The surface to be bound on the ribonuclease P protein component from the Cyanobacteriota/Melainabacteria group posed a mixed chemical problem. Greasy side chains and exposed backbone lay among lysines, arginines and a glutamate, so a binder had to cover a nonpolar patch while accommodating charges of both signs. All structures and binding effects described here were predicted by computer, not measured.

The target sequence was: MVLEREIKAKAVVRFWRREEKREESVLLPKPERLSKASEIKATLKTRQYFSSTPLLSLVARDNARACSRLVVVTPKKLGNACKRNRIRRVICAAYCEIRHKIAKNIDLVVFPERPADDPSLAKSRKELHNCLIRAKLLCNA

The starting design, a 90-residue minibinder, was: DVRELARELRRIAIQLARALRKMYASGGSDEEADESLKRIRIDLNNLNEKLEEEYDKEKDEEKKRMLKILMEYVSEMFSASKDHELKDYD

Folding the sequences together gives this model.
């Protein structure tokens, strides 16, 4: 029983990391991808920046790297793997359009809050932008 | 004012504790509790903005210190509302 739980936990972690790499390699270069479980958990624990809307939440922390990094966390409640991949791709695309406005280098963890069969890039961009403004992470105009 | 903001924090903390107990009891599958946590995160975000506004305009150092304490609680409660979604990373 204990061994089975450890095996299942490791398999889930490997699956999640594999899915993140596949999605982010389409939209983000490797240095801009946040992928280590320990770093994702540390970002949530540090809680330096956070924001929430009905469509998504984010948590972020300053990093000491040359660029910001992104992960989109999509739990199974959001749908099957196909639906979750679409949500991740759309949010990643929205991030790519906005990332130049981020005032500092951050590790950013984005949590979509609602399932979506056909996620809208325009809606995702607006919500991500609003979250970043409210968290005071964007350059002021 | 600081007392009103502290009362709002306490109210949200009670709601958070209730929602987390339901979420724990269901193994993460309680949809009503999940919807409550979403509303709580929005309320925490709004409360944090109010706290920051009061902190920026407050001149009394003791009251500013209290406001910082309240902001740290809000941040901690926000993270606690999301911890269950990261369980698969361990």
């Amino acid at each position: 029983m204990v061994l089975e739980r450890e095996i299942k936990a490791k398999a889930v972690v490997r699956f999640w990391r594999r899915e993140e790499k596949r999605e982010e390699s389409v939209l983000l270069p490797k240095p801009e991808r946040l992928s280590k479980a320990s770093e994702i958990k540390a970002t949530l624990k540090t809680r330096q920046y956070f924001s929430s809307t009905p469509l998504l939440s984010l948590v972020a922390r300053d990093n000491a790297r040359a660029c910001s990094r992104l992960v989109v966390v999509t739990p199974k409640k959001l749908g099957n793997a196909c639906k979750r991949n679409r949500i991740r791709r759309v949010i990643c695309a929205a991030y790519c359009e906005i990332r130049h406005k981020i005032a500092k280098n951050i590790d950013l963890v984005v949590f979509p809050e609602r399932p979506a069969d056909d996620p809208s890039l325009a809606k995702s961009r607006k919500e991500l932008h609003n979250c970043l403004i409210r968290a005071k992470l964007l350059c002021n105009a | 004012d600081v007392r009103e903001l502290a009362r709002e924090l306490r109210r949200i903390a009670i709601q958070l504790a209730r929602a987390l107990r339901k979420m724990y009891a269901s193994g993460g599958s309680d949809e009503e509790a999940d919807e409550s946590l979403k509303r709580i995160r929005i309320d925490l975000n709004n409360l944090n903005e109010k706290l920051e506004e009061e902190y920026d305009k407050e001149k009394d150092e003791e009251k500013k210190r209290m406001l910082k304490i309240l902001m740290e609680y809000v941040s901690e409660m926000f993270s606690a509302s999301k911890d269950h979604e990261l369980k698969d990373y361990d």

The binder presented its second and third helices and its tail to the target. Each round made replacements in the incumbent, the best design up to that point, and was judged against it.

Round 1 changed glutamate 52 to aspartate, phenylalanine 78 to aspartate and aspartate 90 to glutamate, and was strongly disfavored by the calculation. No reliable bound arrangement emerged. On the binder's third helix, Phe78 had rested against the target's strand residues Phe50, Ser51, Ser52 and Val59, where a carboxylate would probably be costly to bury. Shortening the binder's Glu52 could also have broken its salt bridge to target Lys136, while Asp90 in the tail had only grazed the target. The starting design stayed.

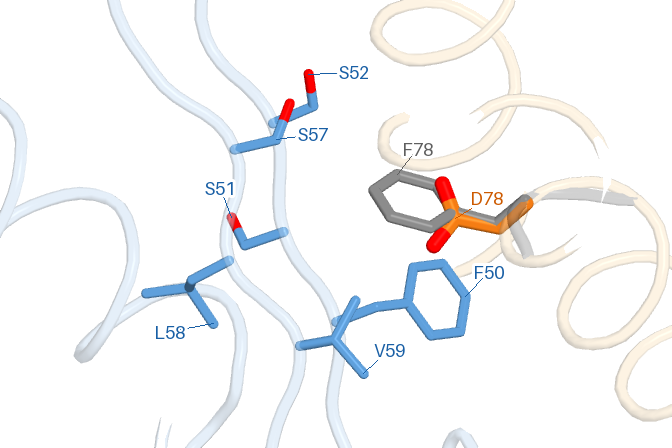
Phenylalanine 78 to aspartate, overlaid on the earlier pose near target Phe50, Ser51, Ser52 and Val59, with the old side chain gray, the new one orange and target residues blue. The close-ups each come from a single predicted structure, whose polar contacts are dashed; only those that persist from model to model count as bonds in the text.

In round 2, asparagine 46 to leucine and asparagine 48 to serine were predicted to impair binding severely, and the variant could not be placed with confidence. On the second helix, Asn46 had hydrogen-bonded to target Arg134, and Asn48 had leaned on target Phe50. A leucine side chain cannot accept a hydrogen bond and serine offers less surface, so either replacement might have been responsible. Neither was kept.

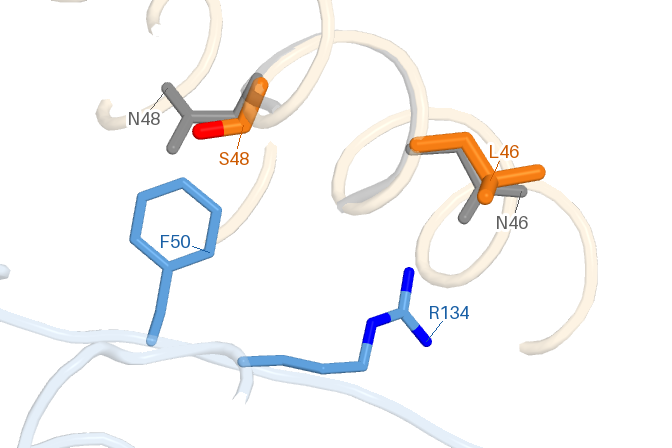
Asparagine 46 to leucine and asparagine 48 to serine, superposed on the earlier pose with target Phe50 and Arg134.

Round 3 paired isoleucine 42 to valine with glutamate 49 to aspartate. The modelled interaction got much weaker, with no dependable pose, and the pair was dropped. The binder's Ile42 had touched target Thr53 and Pro54, and its Glu49 had formed a salt bridge with target Arg134. Each replacement preserved the chemistry but removed a carbon, suggesting that reach mattered at one or both of these second-helix positions.

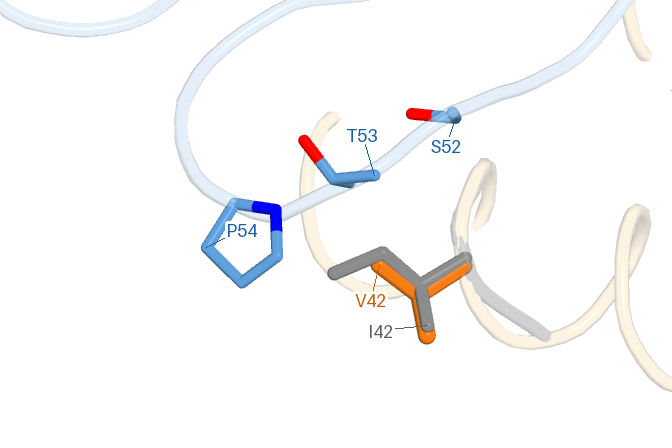
Isoleucine 42 to valine, set on the earlier pose beside target Ser52, Thr53 and Pro54.

Asparagine 48 to glutamine, tyrosine 89 to phenylalanine and aspartate 90 to histidine made up round 4, which was predicted to be very harmful and was discarded. The binding geometry was left uncertain. A longer amide might have fitted poorly against target Phe50. In the tail, Tyr89 had lain on target Ile40 and Val73; its replacement kept the ring but lost the hydroxyl, while position 90 lost its negative charge. The old contacts did not single out a cause.

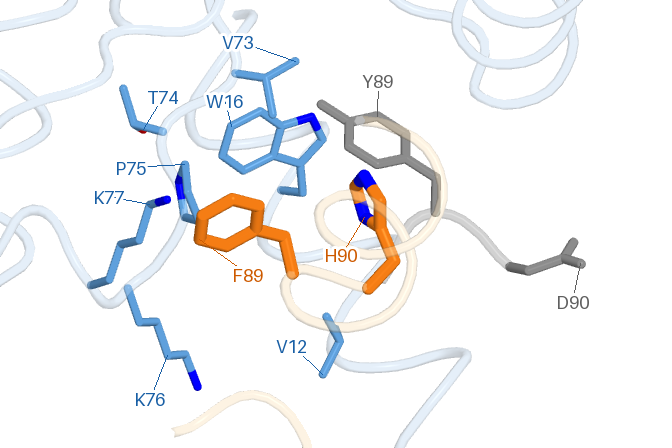
Tyrosine 89 to phenylalanine and aspartate 90 to histidine, overlaid on the earlier pose near target Val73, Pro75 and Lys77.

Round 5 introduced aspartate 88 to isoleucine, tyrosine 89 to valine and aspartate 90 to threonine. The calculation disfavored it, less heavily than the preceding variants, but again gave no trustworthy pose. The binder's Asp88 had had no lasting target contact. Removing two acids from a tail facing a basic protein might have reduced the attraction, and the ring that had covered target Ile40 and Val73 went with them. The incumbent was unchanged.

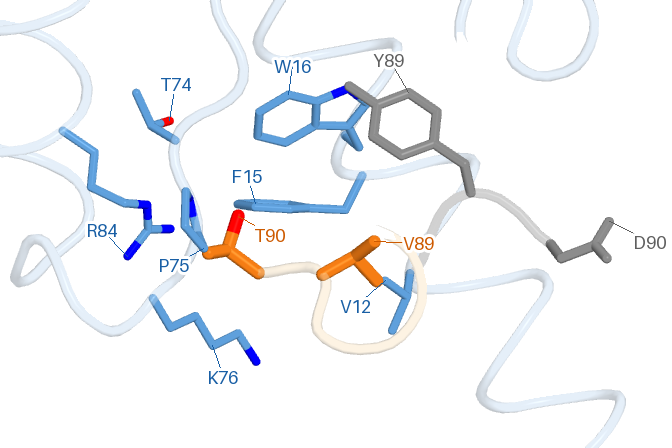
Tyrosine 89 to valine and aspartate 90 to threonine, placed on the earlier pose near target Trp16, Pro75 and Lys76.

For round 6, glutamate 52 to methionine and phenylalanine 78 to leucine were predicted to destabilize the complex greatly, and both were set aside. No convincing complex was found. Methionine could not form the salt bridge to target Lys136. Leucine kept the binder's position 78 nonpolar, but perhaps lacked the broad, flat face needed to span target Phe50 and Val59.

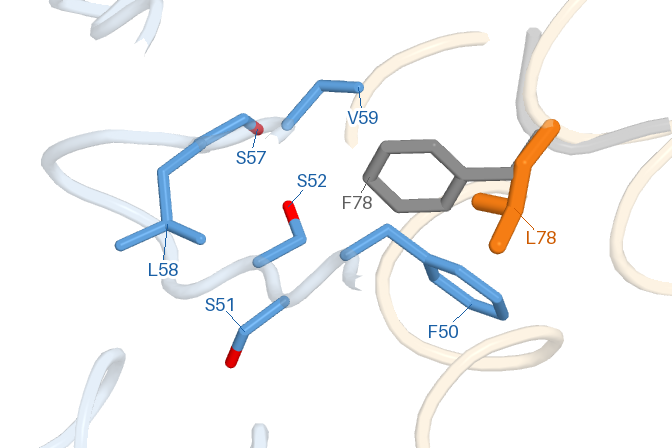
Phenylalanine 78 to leucine, superposed on the earlier pose among target Phe50, Ser51, Ser52 and Val59.

With glutamate 85 to serine and aspartate 90 to phenylalanine in round 7, the modelled interaction became far weaker and the pose doubtful. Glu85, on the third helix, had paired with target Lys77 while lying close to the like charge of target Glu113. Serine would remove both attraction and repulsion, and the attraction may have counted for more, although the new ring in the tail confounded that reading. The starting design remained the incumbent.

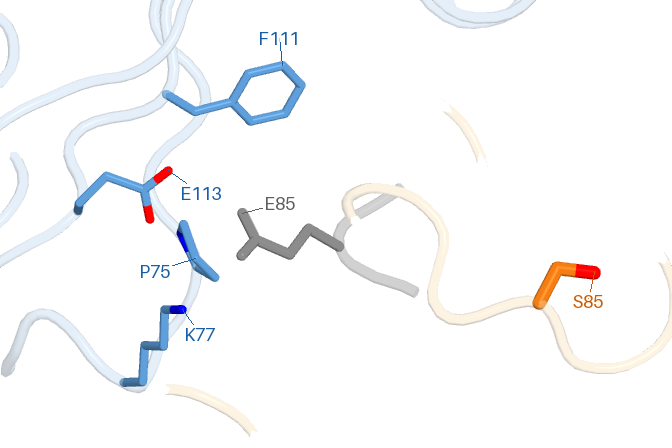
Glutamate 85 to serine, laid over the earlier pose with target Pro75, Lys77, Phe111 and Glu113.

Round 8 combined lysine 38 to arginine with glutamate 76 to asparagine and was strongly favored by the calculation. On the second helix, Arg38 retained the lysine's packing against target Glu113 and its hydrogen bond to that residue's backbone, despite coming near the positive target Lys77. On the third, Asn76 hydrogen-bonded to target Arg47, which the glutamate had merely rested against. The binder's Glu72 lost its salt bridge to that arginine, and Ser75 lost a hydrogen bond to its backbone. The new amide bond or the broader guanidinium group might have outweighed these costs. Both replacements entered the new incumbent.

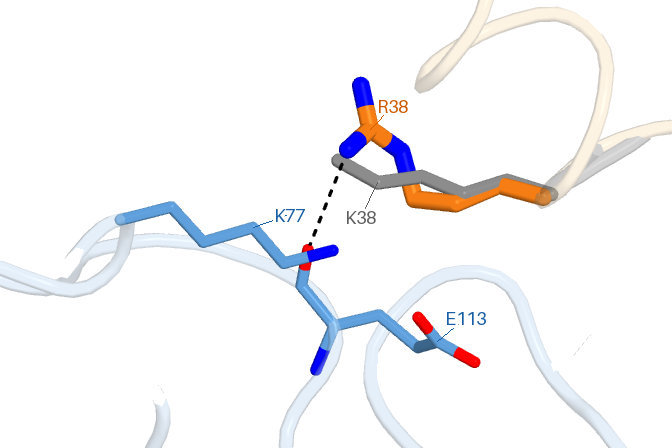
Lysine 38 to arginine, shown with target Lys77 and Glu113.

In round 9, glutamate 49 to glutamine and glutamate 85 to glutamine were predicted to impair binding heavily, leaving no credible pose. These amides had nearly the shape of the acids but could not form their salt bridges to target Arg134 and Lys77, respectively. Charge therefore seemed important at one position at least, and both glutamates were retained.

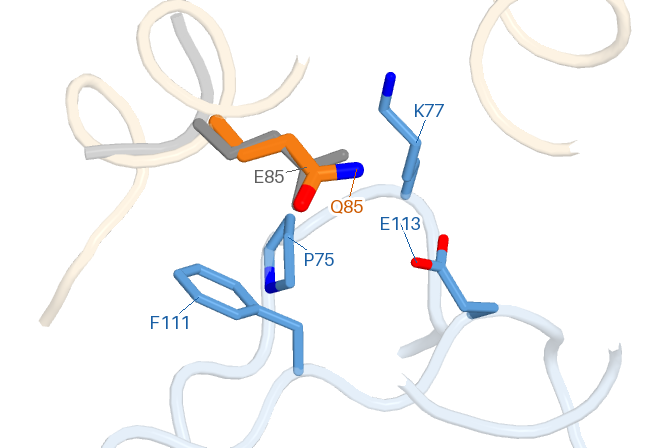
Glutamate 85 to glutamine, shown with target Pro75, Lys77, Phe111 and Glu113.

Round 10 brought asparagine 45 to serine and aspartate 90 to glutamine, which together were predicted to improve binding and were carried forward. Ser45, on the second helix, kept the hydrogen bonds to target Ser51 and the backbone of target Ser52, and now also packed against Ser52. The smaller side chain may have let the helix sit more snugly on the strand. Gln90 gave up a salt bridge that Asp90 had made to target Lys41 in the incumbent and only brushed target Ala37, so that bridge appeared dispensable.

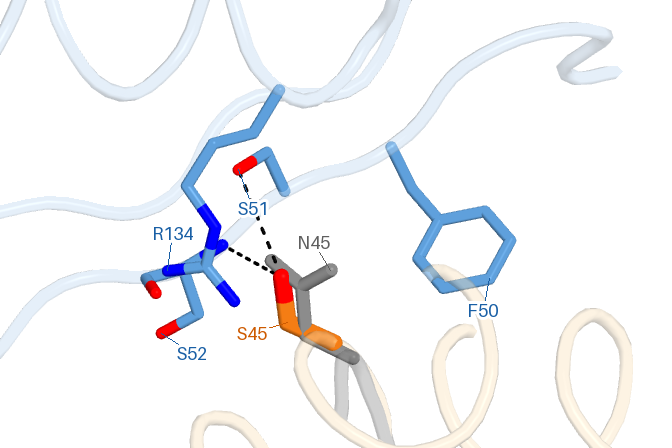
Asparagine 45 to serine, beside target Phe50, Ser51, Ser52 and Arg134.

Isoleucine 42 to glutamine and aspartate 83 to leucine, in round 11, were predicted to be harmless but brought no advantage. Gln42 covered target Ser52, Thr53 and Pro54 as isoleucine had, suggesting that this spot could accept a polar side chain of sufficient length. Leu83, on the third helix, made fuller contact with target Leu44, and the binder's Ser45 gained a hydrogen bond to target Arg134. These additions yielded no net benefit, and the incumbent stood.

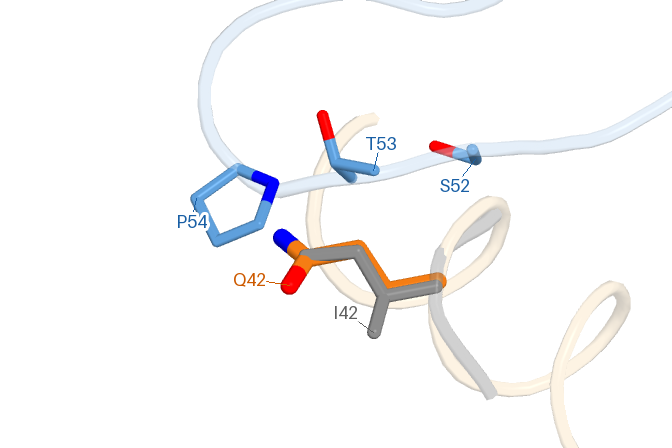
Isoleucine 42 to glutamine, next to target Ser52, Thr53 and Pro54.

Round 12 tested aspartate 34 to phenylalanine with leucine 44 to methionine, a pair predicted to destabilize the complex markedly. On the second helix, Phe34 lay against target Lys77 where the aspartate had formed a salt bridge. The binder's position 44 only skimmed target Phe50 before and after. Its Arg38 lost the unfavorable closeness to target Lys77 and touched target Arg114, evidently without compensating. The missing ion pair was the likelier cause, and neither replacement was adopted.

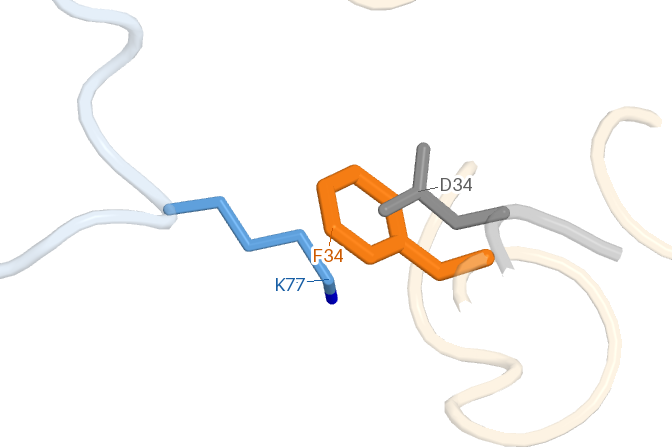
Aspartate 34 to phenylalanine, beside target Lys77.

In round 13, tyrosine 24 to lysine joined isoleucine 42 to glutamine and aspartate 83 to leucine, and the modelled interaction was essentially unchanged. Position 24, on the binder's first helix, made no sustained target contact with either side chain. Gln42 again preserved the isoleucine's contacts, and Leu83 reached target Lys45 as well as Leu44. Extra contact there still seemed to add little, and the incumbent was kept.

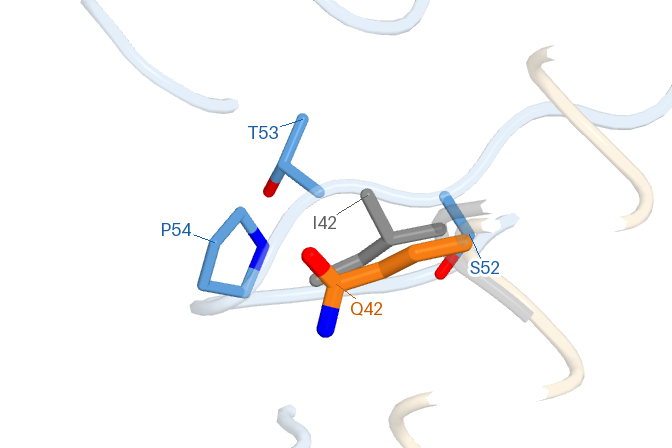
Isoleucine 42 to glutamine, against target Ser52, Thr53 and Pro54.

The calculation strongly disfavored round 14, aspartate 34 to asparagine with arginine 41 to tryptophan, and could not settle on a pose. The binder's Asp34 had paired with target Lys77, and its Arg41, also on the second helix, with target Glu113. Both partners would now face neutral groups, one of them bulky. This fitted a need for charge at position 34 without isolating it. The variant was dropped.

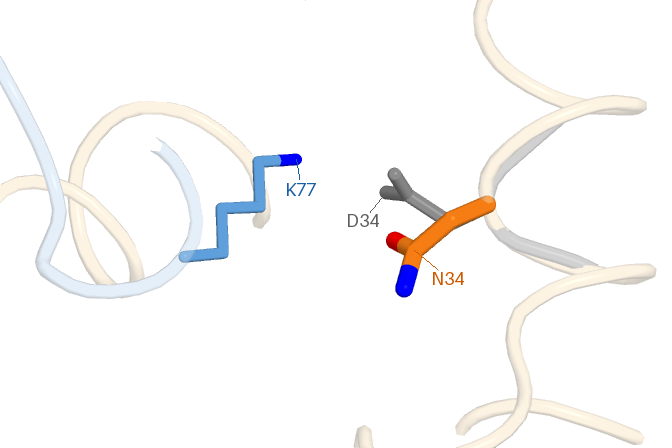
Aspartate 34 to asparagine, overlaid on the earlier pose near target Lys77.

Round 15, glutamate 49 to phenylalanine and phenylalanine 78 to isoleucine, was predicted to be highly harmful and was not carried forward. Its placement was unreliable. The salt bridge to target Arg134 could no longer form, and a branched side chain replaced the ring over the target's strands. Every variant altering either binder position had fared badly, though always alongside other replacements.

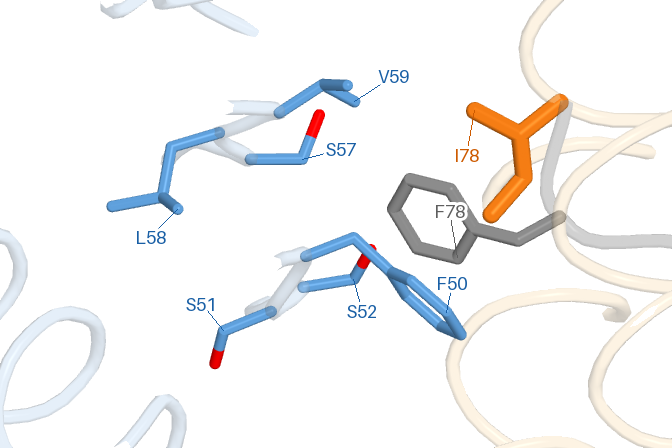
Phenylalanine 78 to isoleucine, near target Phe50, Ser51, Ser52 and Val59.

Serine 79 to valine and tyrosine 89 to alanine, in round 16, had no clear effect on predicted binding, so the incumbent remained. Val79, on the third helix, still touched target Arg47 but lost the serine's hydrogen bond to it and its contact with target Leu44. Ala89 met target Pro75 instead of Ala37, Ile40 and Val73. The binder's Leu86 slipped off target Lys41 and Val73, while its Glu85 gained packing against target Lys77. This end of the binder apparently could rearrange, which argued against the lost tyrosine alone explaining rounds 4 and 5.

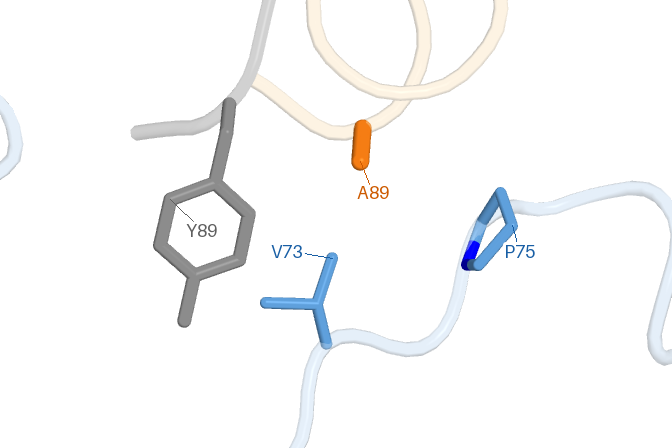
Tyrosine 89 to alanine, with the old binder superposed on the new pose near target Val73 and Pro75.

Round 17 changed glutamate 52 to valine and serine 79 to lysine, and was predicted to be neither helpful nor harmful. Neither was retained. In this incumbent Glu52 had only grazed target Lys136, as valine now did, making Phe78 the likelier source of the losses in rounds 1 and 6. Lys79 lay against target Arg47 without the serine's hydrogen bond. The binder's Leu86 again left target Lys41 and Val73, but Tyr89 reached target Leu44 and the backbone of Gln90 bonded to target Lys41, perhaps offsetting the losses.

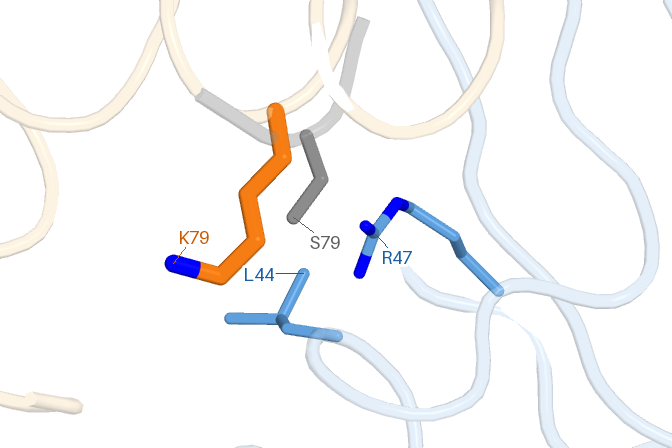
Serine 79 to lysine, shown with target Leu44 and Arg47.

In round 18, tyrosine 24 to lysine, aspartate 56 to alanine and serine 75 to glycine made the modelled interaction stronger, and all were kept. Positions 24 and 56 had no persistent target contact before or after. Gly75, on the third helix, preserved a backbone hydrogen bond to target Arg47 but gave up the serine's side-chain bond to it and its packing on target Phe50. The binder's Ser79 also stopped packing against that arginine. The contacts did not explain the gain; a closer approach at the glycine or better helix formation with alanine were possibilities.

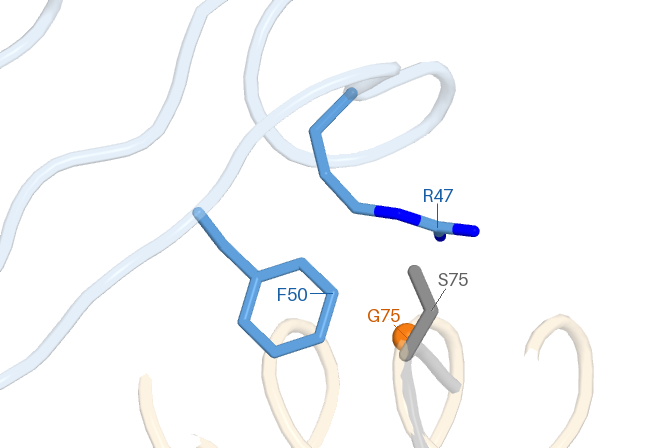
Serine 75 to glycine, beside target Arg47 and Phe50.

That variant was the best overall, with a confidently modelled interface and predicted binding far better than at the start. It carried the replacements from rounds 8, 10 and 18.

Its sequence was: DVRELARELRRIAIQLARALRKMKASGGSDEEADESLRRIRIDLSNLNEKLEEEYAKEKDEEKKRMLKILMEYVGNMFSASKDHELKDYQ

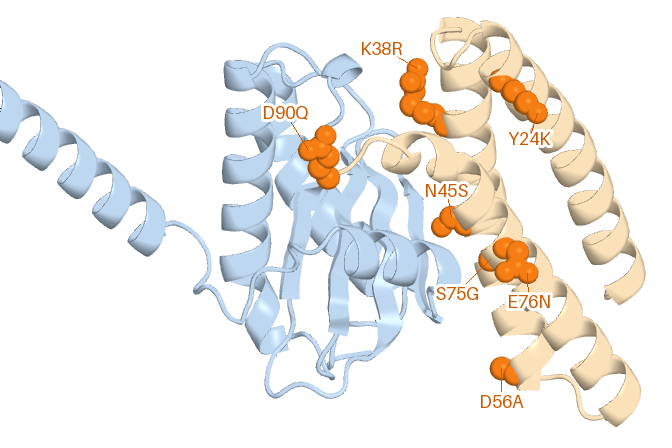
The whole final complex, with the target pale blue, the binder pale orange and side chains differing from the start as orange spheres.

Taken together, the predictions favored a nonpolar center ringed by matched charges, although no replacement was tested alone. The binder's Phe78 covered the target's strand patch, with Val74 and Asn48 beside target Phe50. Its Leu86 and Lys82 lay against target Leu44 and Phe111, though neither was varied. Around these, the preferred binder had full-length Glu49 and Asn46 facing target Arg134, acidic Asp34 and Glu85 facing target Lys77, and basic Arg38, Arg41 and Lys82 near target Glu113. Compact side chains appeared to suit close approaches: Ser45 at the target's strand, and Gly75 and Asn76 at target Arg47, where the binder's Glu72 again formed a salt bridge in the final complex. Binder positions 42, 52, 79, 83 and 89 tolerated some change without predicted gain. The calculations argued mainly against removing the ring at position 78, shortening Glu49, or neutralizing the charges at positions 34, 41, 49 and 85.